Side chains at the interface of a minibinder and a DUF2007 protein

A tryptophan in a loop near the end of the chain was the landmark of the site on the target, a DUF2007 domain-containing protein from Thermithiobacillus.

Target sequence: MRKIYQAANLFEAQILRDRLEAAHLRAEVFNAHAHSAAGALPVTEIYPEVWILEDNDWDLALRVLGEYQAELQAGNQCERRCQKCGEMVPGNFASCWNCGTELAEDC

Starting minibinder, 86 residues: NQNDEEELILFNLFKQQLEEMIELIKRLKNLSPRRRRALKKKIRRQAQLAFRYLKRRLRESGNREARQEIREQIKLVRIIFRLLKQ

Modelled complex:
Amino acid sequence: MRKIYQAANLFEAQILRDRLEAAHLRAEVFNAHAHSAAGALPVTEIYPEVWILEDNDWDLALRVLGEYQAELQAGNQCERRCQKCGEMVPGNFASCWNCGTELAEDC
Amino acid sequence: NQNDEEELILFNLFKQQLEEMIELIKRLKNLSPRRRRALKKKIRRQAQLAFRYLKRRLRESGNREARQEIREQIKLVRIIFRLLKQ
């Protein structure tokens, strides 16, 4: 098996793993638990890692990773104002984070 | 069952991570202006990922206890966004 990604947090790692599994690619997240213990136990500066279990899946997994990263970049290109509460909302949000109002199509 | 237990463990890890982000934001004023800006930007990006993921999981979850936990975590993400505005 091979490491495909080092994530900044558990959410990022789990999102990528979910996409890989949806594409029928076996993947695992390592170091998920160590980062979550930072407040109560001795802190280790270990980041979550996403690994592909089957080496033959590597090229397909890179395609899934590329699609994921492209979606992240699209969402980072714009913000829009919520028509109800006036807060600035990332363009790839379907609803306002502050008031819950559903927003028109993303940017 | 085993799938429900594994999901609960995962969401407990998510909650801990969100709580750590909140505590980190409270300490940002103790950092140099450059490090404060860099860390604030990283936390904001992480909170955006968490919000989208939790909203997706809320739509997909049929389990009442899981939906309630996801709603509580969305509230933590809102707190993060409000703290980052300050």

Every structure and every effect of a mutation was inferred by computation, and none was measured.

At the start, the binder's first and second helices met the target helix bearing Phe11, while its second and third met the target loop bearing Phe93 and Trp97. Each mutant was built from and compared with the reference, the best design so far, and its mutations were kept only if it improved on that design.

The glutamine 16 to leucine mutation was predicted to spare affinity for the target. Neither side chain made a lasting contact from this position on the binder's first helix, so the added hydrophobic surface apparently found no partner. The starting design remained the reference.

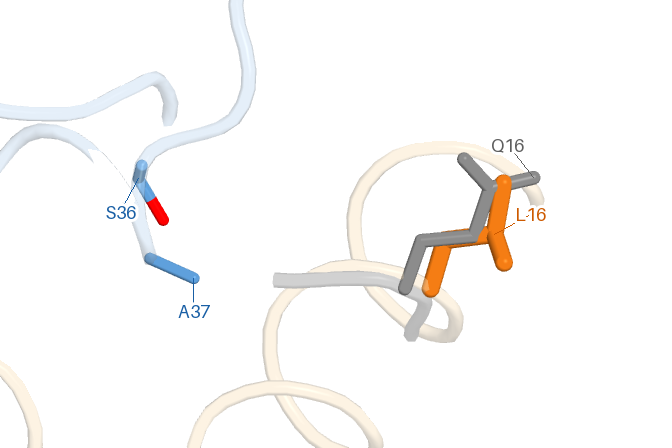
Glutamine 16 to leucine with target Ser36 and Ala37, the old side chain in gray, the new in orange and target residues in blue. Each close-up shows one of several predicted models, with close polar atoms joined by dashes; the discussion ignores those that don't recur across predictions.

Glutamine 16 to histidine with phenylalanine 51 to valine was evaluated for binding, and the prediction was unfavorable. Binder Phe51, on the second helix, had rested against target Phe93 and Trp97, whereas Gln16 had no steady partner. The mutant could not be placed reliably on the target; loss of the aromatic ring was the likelier cause.

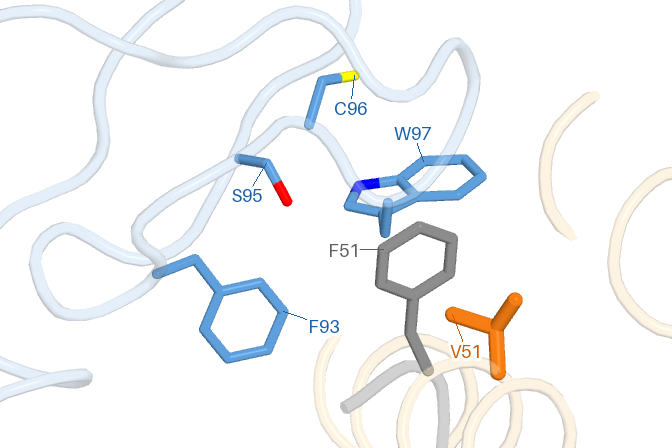
Phenylalanine 51 to valine, with target Phe93, Ser95, Cys96 and Trp97.

When the binder took on phenylalanine 14 to isoleucine, its predicted engagement was preserved. The ring on the first helix had touched target Leu10, Phe11 and Gln14, while isoleucine reached only Phe11. Binder Tyr53 and Leu54 also left target Phe11 as Gln46 moved against it, suggesting that this patch tolerated some repacking.

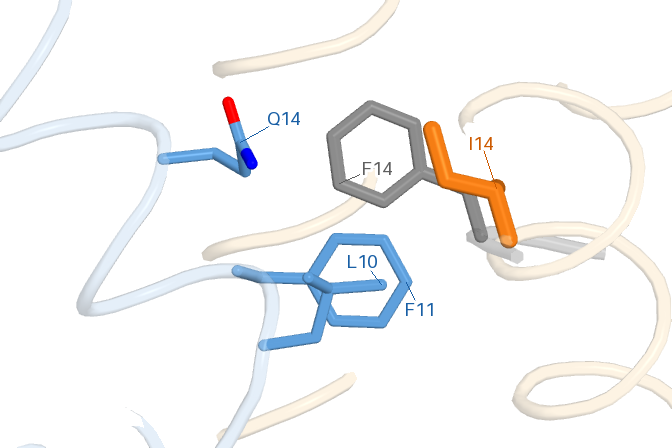
Phenylalanine 14 to isoleucine, with target Leu10, Phe11 and Gln14.

Arginine 35 to glutamate with phenylalanine 51 to tryptophan strongly favored predicted binding, and this mutant became the reference. Position 35, on the binder's second helix, had no steady contact before or after. Trp51 met the same target residues as its predecessor, Phe93 and Trp97, and its larger ring system plausibly covered them more fully, although this mutant alone could not divide the credit.

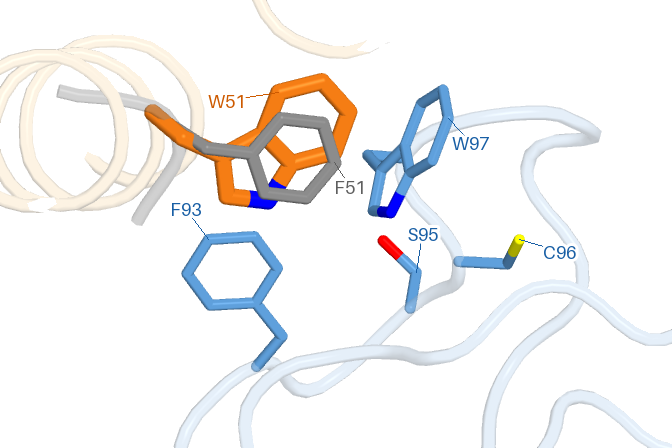
Phenylalanine 51 to tryptophan, with target Phe93, Ser95, Cys96 and Trp97.

The glutamine 16 to serine and arginine 78 to proline mutations severely compromised predicted affinity. Binder position 16 again made no steady contact. On the third helix, Arg78 had lain against target Trp97 and hydrogen-bonded to its backbone; proline kept the contact without the bond. Lacking a backbone amide hydrogen, proline may also have disturbed the helix.

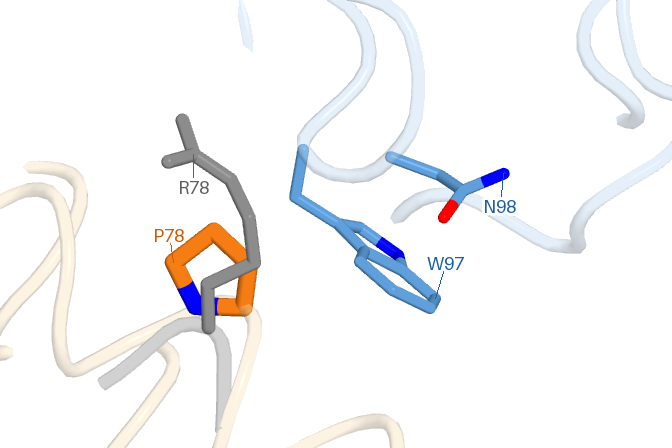
Arginine 78 to proline, with target Trp97 and Asn98.

Glutamine 48 to phenylalanine with arginine 56 to asparagine received an unfavorable binding prediction. On the binder's second helix, Phe48 kept glutamine's contacts with target Pro90 and Phe93 and added Trp97, but the short, neutral Asn56 lost the salt bridge to target Asp18. The third helix also gave up some contact with target Phe93 and Trp97, so the new ring may have displaced useful packing.

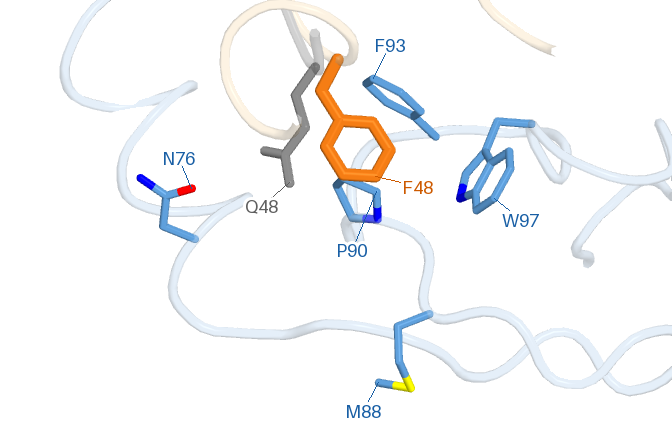
Glutamine 48 to phenylalanine, with target Asn76, Met88, Pro90, Phe93 and Trp97.

With arginine 45 to glutamine and tryptophan 51 to phenylalanine, the binder's modelled engagement was impaired. Arg45, on the second helix, had only grazed target Tyr5, Ala8 and Glu12, and glutamine held no contact. Phe51 still met target Phe93 and Trp97, and added Cys96. Since binder Glu35 remained, the decline supported tryptophan as a source of the earlier gain, though losing Arg45 may have contributed.

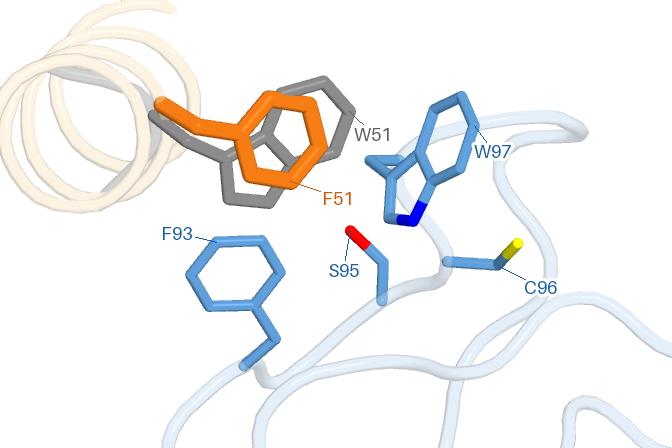
Tryptophan 51 to phenylalanine, with target Phe93, Ser95, Cys96 and Trp97.

Tryptophan 51 to valine, on its own, strongly disfavored predicted binding. Where tryptophan had nestled against target Phe93 and Trp97, valine yielded no trustworthy arrangement of the complex. This isolated the importance of the position: a small, branched side chain probably could not span the two target rings.

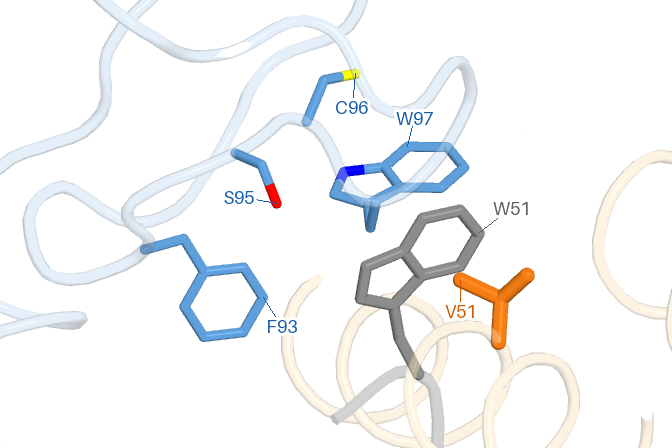
Tryptophan 51 to valine, with target Phe93, Ser95, Cys96 and Trp97.

The phenylalanine 14 to methionine mutation left computed affinity about the same. Methionine retained the contacts with target Leu10, Phe11 and Gln14. As with isoleucine, a hydrophobic side chain seemed sufficient here without an aromatic ring. The reference kept phenylalanine.

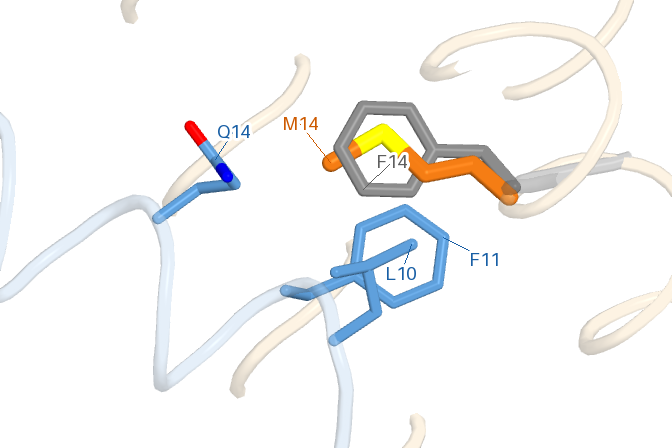
Phenylalanine 14 to methionine, with target Leu10, Phe11 and Gln14.

Arginine 56 to tyrosine was assessed for binding, and the prediction was neutral. The salt bridge to target Asp18 gave way to a glancing contact, but binder Tyr53 gained a hydrogen bond to that same aspartate, which may have compensated.

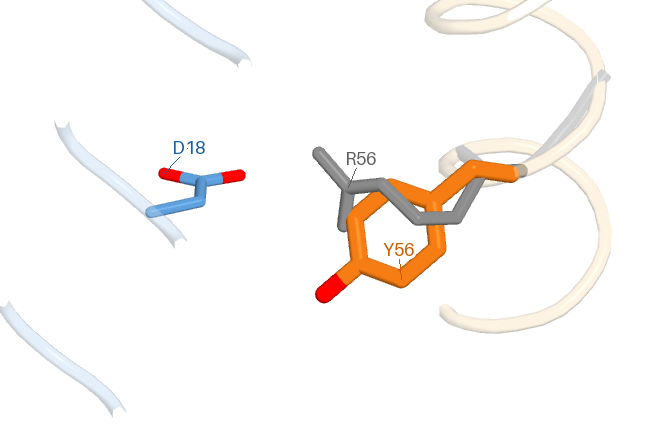
Arginine 56 to tyrosine, with target Asp18.

When the binder acquired glutamate 20 to arginine and leucine 39 to valine, its expected engagement was greatly impaired. On the first helix, Arg20 kept glutamate's hydrogen bond to target His35 but leaned on that histidine instead of Ser36. On the second, Val39 lost leucine's faint contact with target Gly39. Binder Gln46 also lost its hydrogen bond to the backbone of target Ala8. These modest shifts did not clearly explain so large a decline.

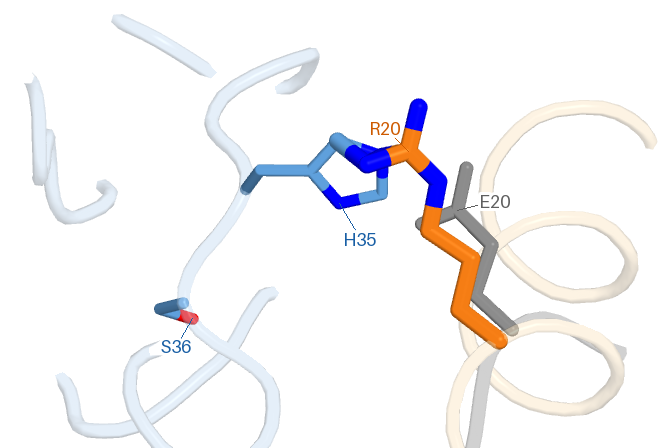
Glutamate 20 to arginine, with target His35 and Ser36.

Lysine 55 to glutamate, within the binder's second helix, favored predicted binding and entered the reference. Lysine had merely brushed target Ser95. Glutamate settled against target Ala94 and formed hydrogen bonds to the backbone of Ala94 and Ser95 and to the serine side chain. A carboxylate can accept hydrogen bonds from backbone amides and a hydroxyl, which probably made it a better match for this loop than lysine's ammonium group, a donor.

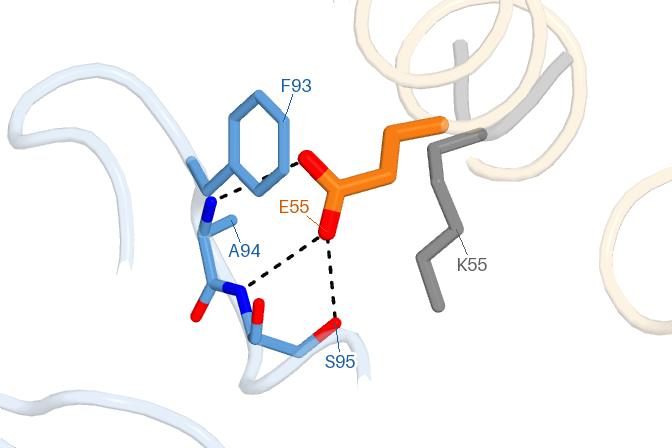
Lysine 55 to glutamate, with target Phe93, Ala94 and Ser95.

The phenylalanine 14 to methionine and glutamine 46 to lysine mutations sharply reduced predicted affinity. Met14 kept the contacts of the ring it replaced. Lys46, on the binder's second helix, touched target Asn9 and Phe11, but the hydrogen bonds from this position to target Asn9 and the Ala8 backbone disappeared. Because methionine alone had been neutral in an earlier reference, lysine was the likelier cause.

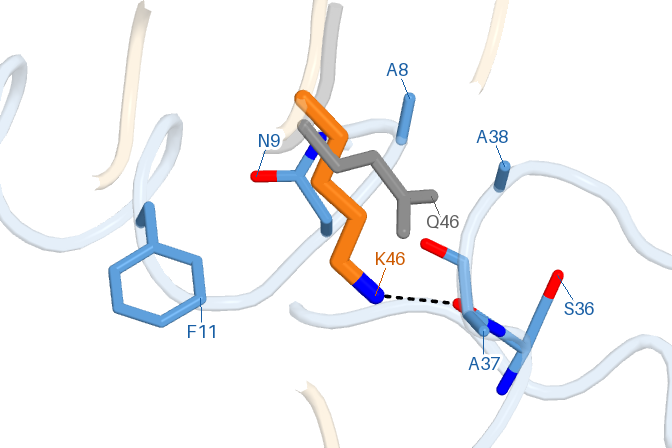
Glutamine 46 to lysine, with target Ala8, Asn9, Phe11, Ser36, Ala37 and Ala38.

For glutamine 48 to isoleucine with phenylalanine 81 to methionine, the binding prediction was strongly unfavorable. Ile48 retained the contacts with target Pro90 and Phe93. On the binder's third helix, Phe81 had bridged target Phe93 and Trp97, whereas methionine reached only Trp97. That loss was a plausible cause, but the two mutations were not separated.

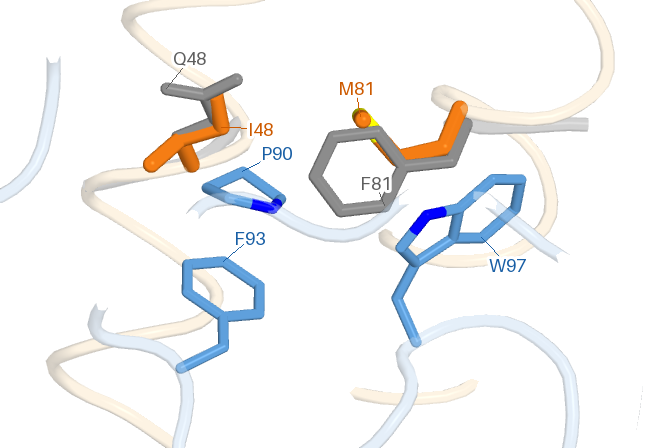
Glutamine 48 to isoleucine and phenylalanine 81 to methionine, with target Pro90, Phe93 and Trp97.

With lysine 42 to valine and glutamine 46 to phenylalanine, predicted engagement was greatly weakened. Val42, on the binder's second helix, lost a marginal contact with target Tyr47. Phe46, like lysine before it, lay against target Asn9 and Phe11 without the hydrogen bonds to Ala8 and Asn9. Both mutants also lost the salt bridge from binder Arg45 to target Glu12. The parallel suggested that glutamine's polar fit mattered, though it was never changed alone.

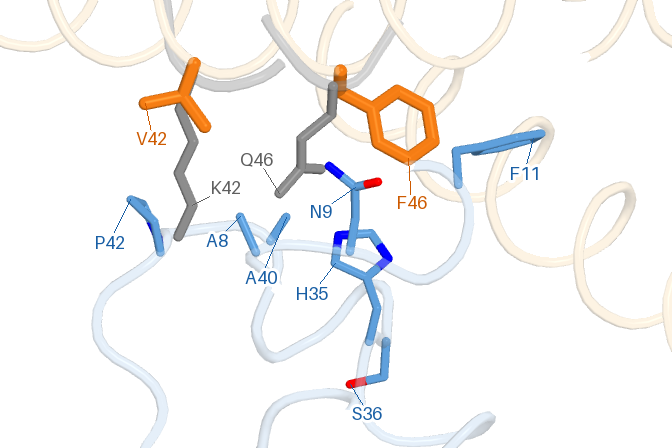
Glutamine 46 to phenylalanine and lysine 42 to valine, with target Ala8, Asn9, Phe11, His35, Ser36, Ala40 and Pro42.

Phenylalanine 14 to methionine with arginine 52 to isoleucine favored modelled binding, and both mutations were carried forward. Met14 again met target Leu10, Phe11 and Gln14. On the binder's second helix, Ile52 kept arginine's contact with target Phe93 and added Asn92. Elsewhere, binder Leu31 reached target Leu41, while Arg45 lost its salt bridge. Methionine's earlier neutrality hinted that a compact hydrophobic side chain beside target Phe93 helped, but isoleucine was not tested alone.

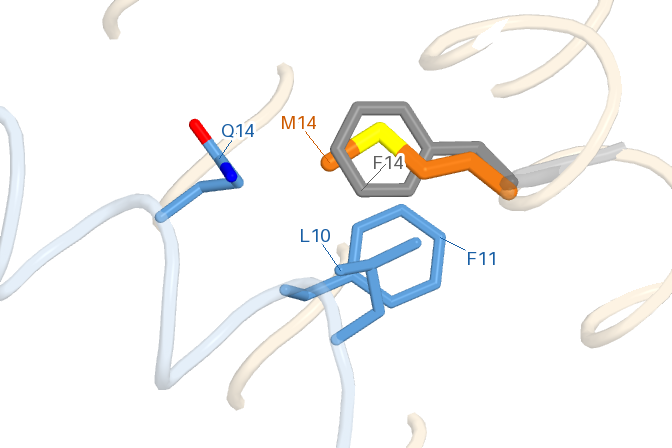
Phenylalanine 14 to methionine, with target Leu10, Phe11 and Gln14.

The phenylalanine 81 to isoleucine mutation compromised predicted affinity. Like methionine at this position, isoleucine held target Trp97 but let go of Phe93, and binder Arg82 also lost a hydrogen bond to target Asn98. This single change strengthened the inference that phenylalanine's broad ring helped by reaching both target aromatics.

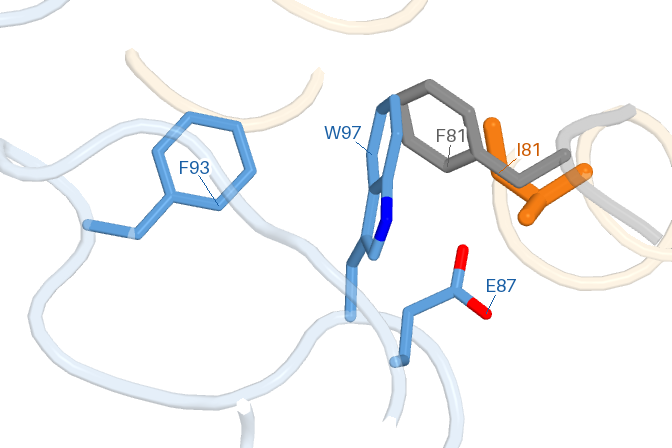
Phenylalanine 81 to isoleucine, with target Glu87, Phe93 and Trp97.

Leucine 18 to valine with leucine 31 to alanine was evaluated for binding, and the computed effect was neutral. Val18, on the binder's first helix, still touched target Phe11, while Ala31, in a loop, no longer reached target Leu41. That contact appeared dispensable, or was offset by new ones such as a hydrogen bond from binder Glu20 to target His35. Neither mutation was kept.

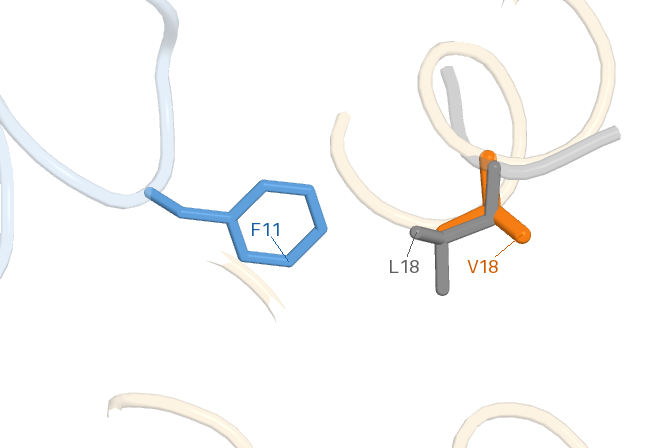
Leucine 18 to valine, with target Phe11.

The best design overall carried phenylalanine 14 to methionine, arginine 35 to glutamate, phenylalanine 51 to tryptophan, arginine 52 to isoleucine and lysine 55 to glutamate. It was predicted to bind far better than the start, with a confidently modelled interface.

Final sequence: NQNDEEELILFNLMKQQLEEMIELIKRLKNLSPRERRALKKKIRRQAQLAWIYLERRLRESGNREARQEIREQIKLVRIIFRLLKQ

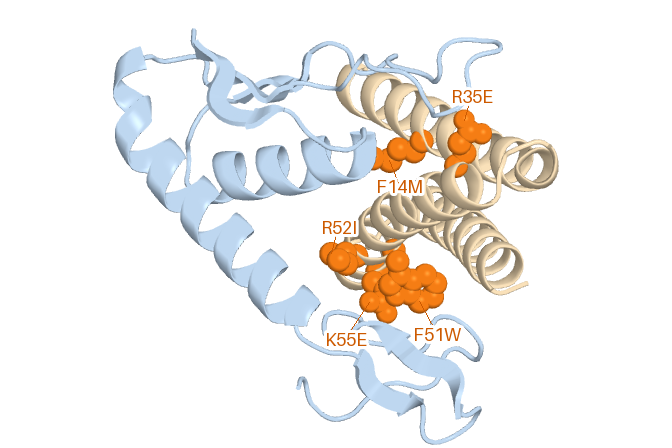
The whole final complex, with the target in pale blue, the binder in pale orange and side chains differing from the start as orange spheres.

Taken together, the predictions favored large aromatic side chains against target Phe93 and Trp97: tryptophan at binder position 51 and phenylalanine at 81. Along the same target loop, they favored a hydrogen-bond acceptor, glutamate, at binder position 55 facing Ala94 and Ser95, and probably isoleucine at 52. Near target Ala8 and Asn9, they pointed to keeping binder Gln46. The patch around target Phe11 was more forgiving, accepting several hydrophobic residues at binder position 14 and valine at 18, and the salt bridge from binder Arg56 appeared replaceable.

The predictions argued against nonaromatic replacements at binder positions 51 and 81. With less certainty, because the evidence came from paired mutations, they also discouraged lysine or phenylalanine at 46, hydrophobic replacements for Gln48, arginine at 20 and proline within the third helix.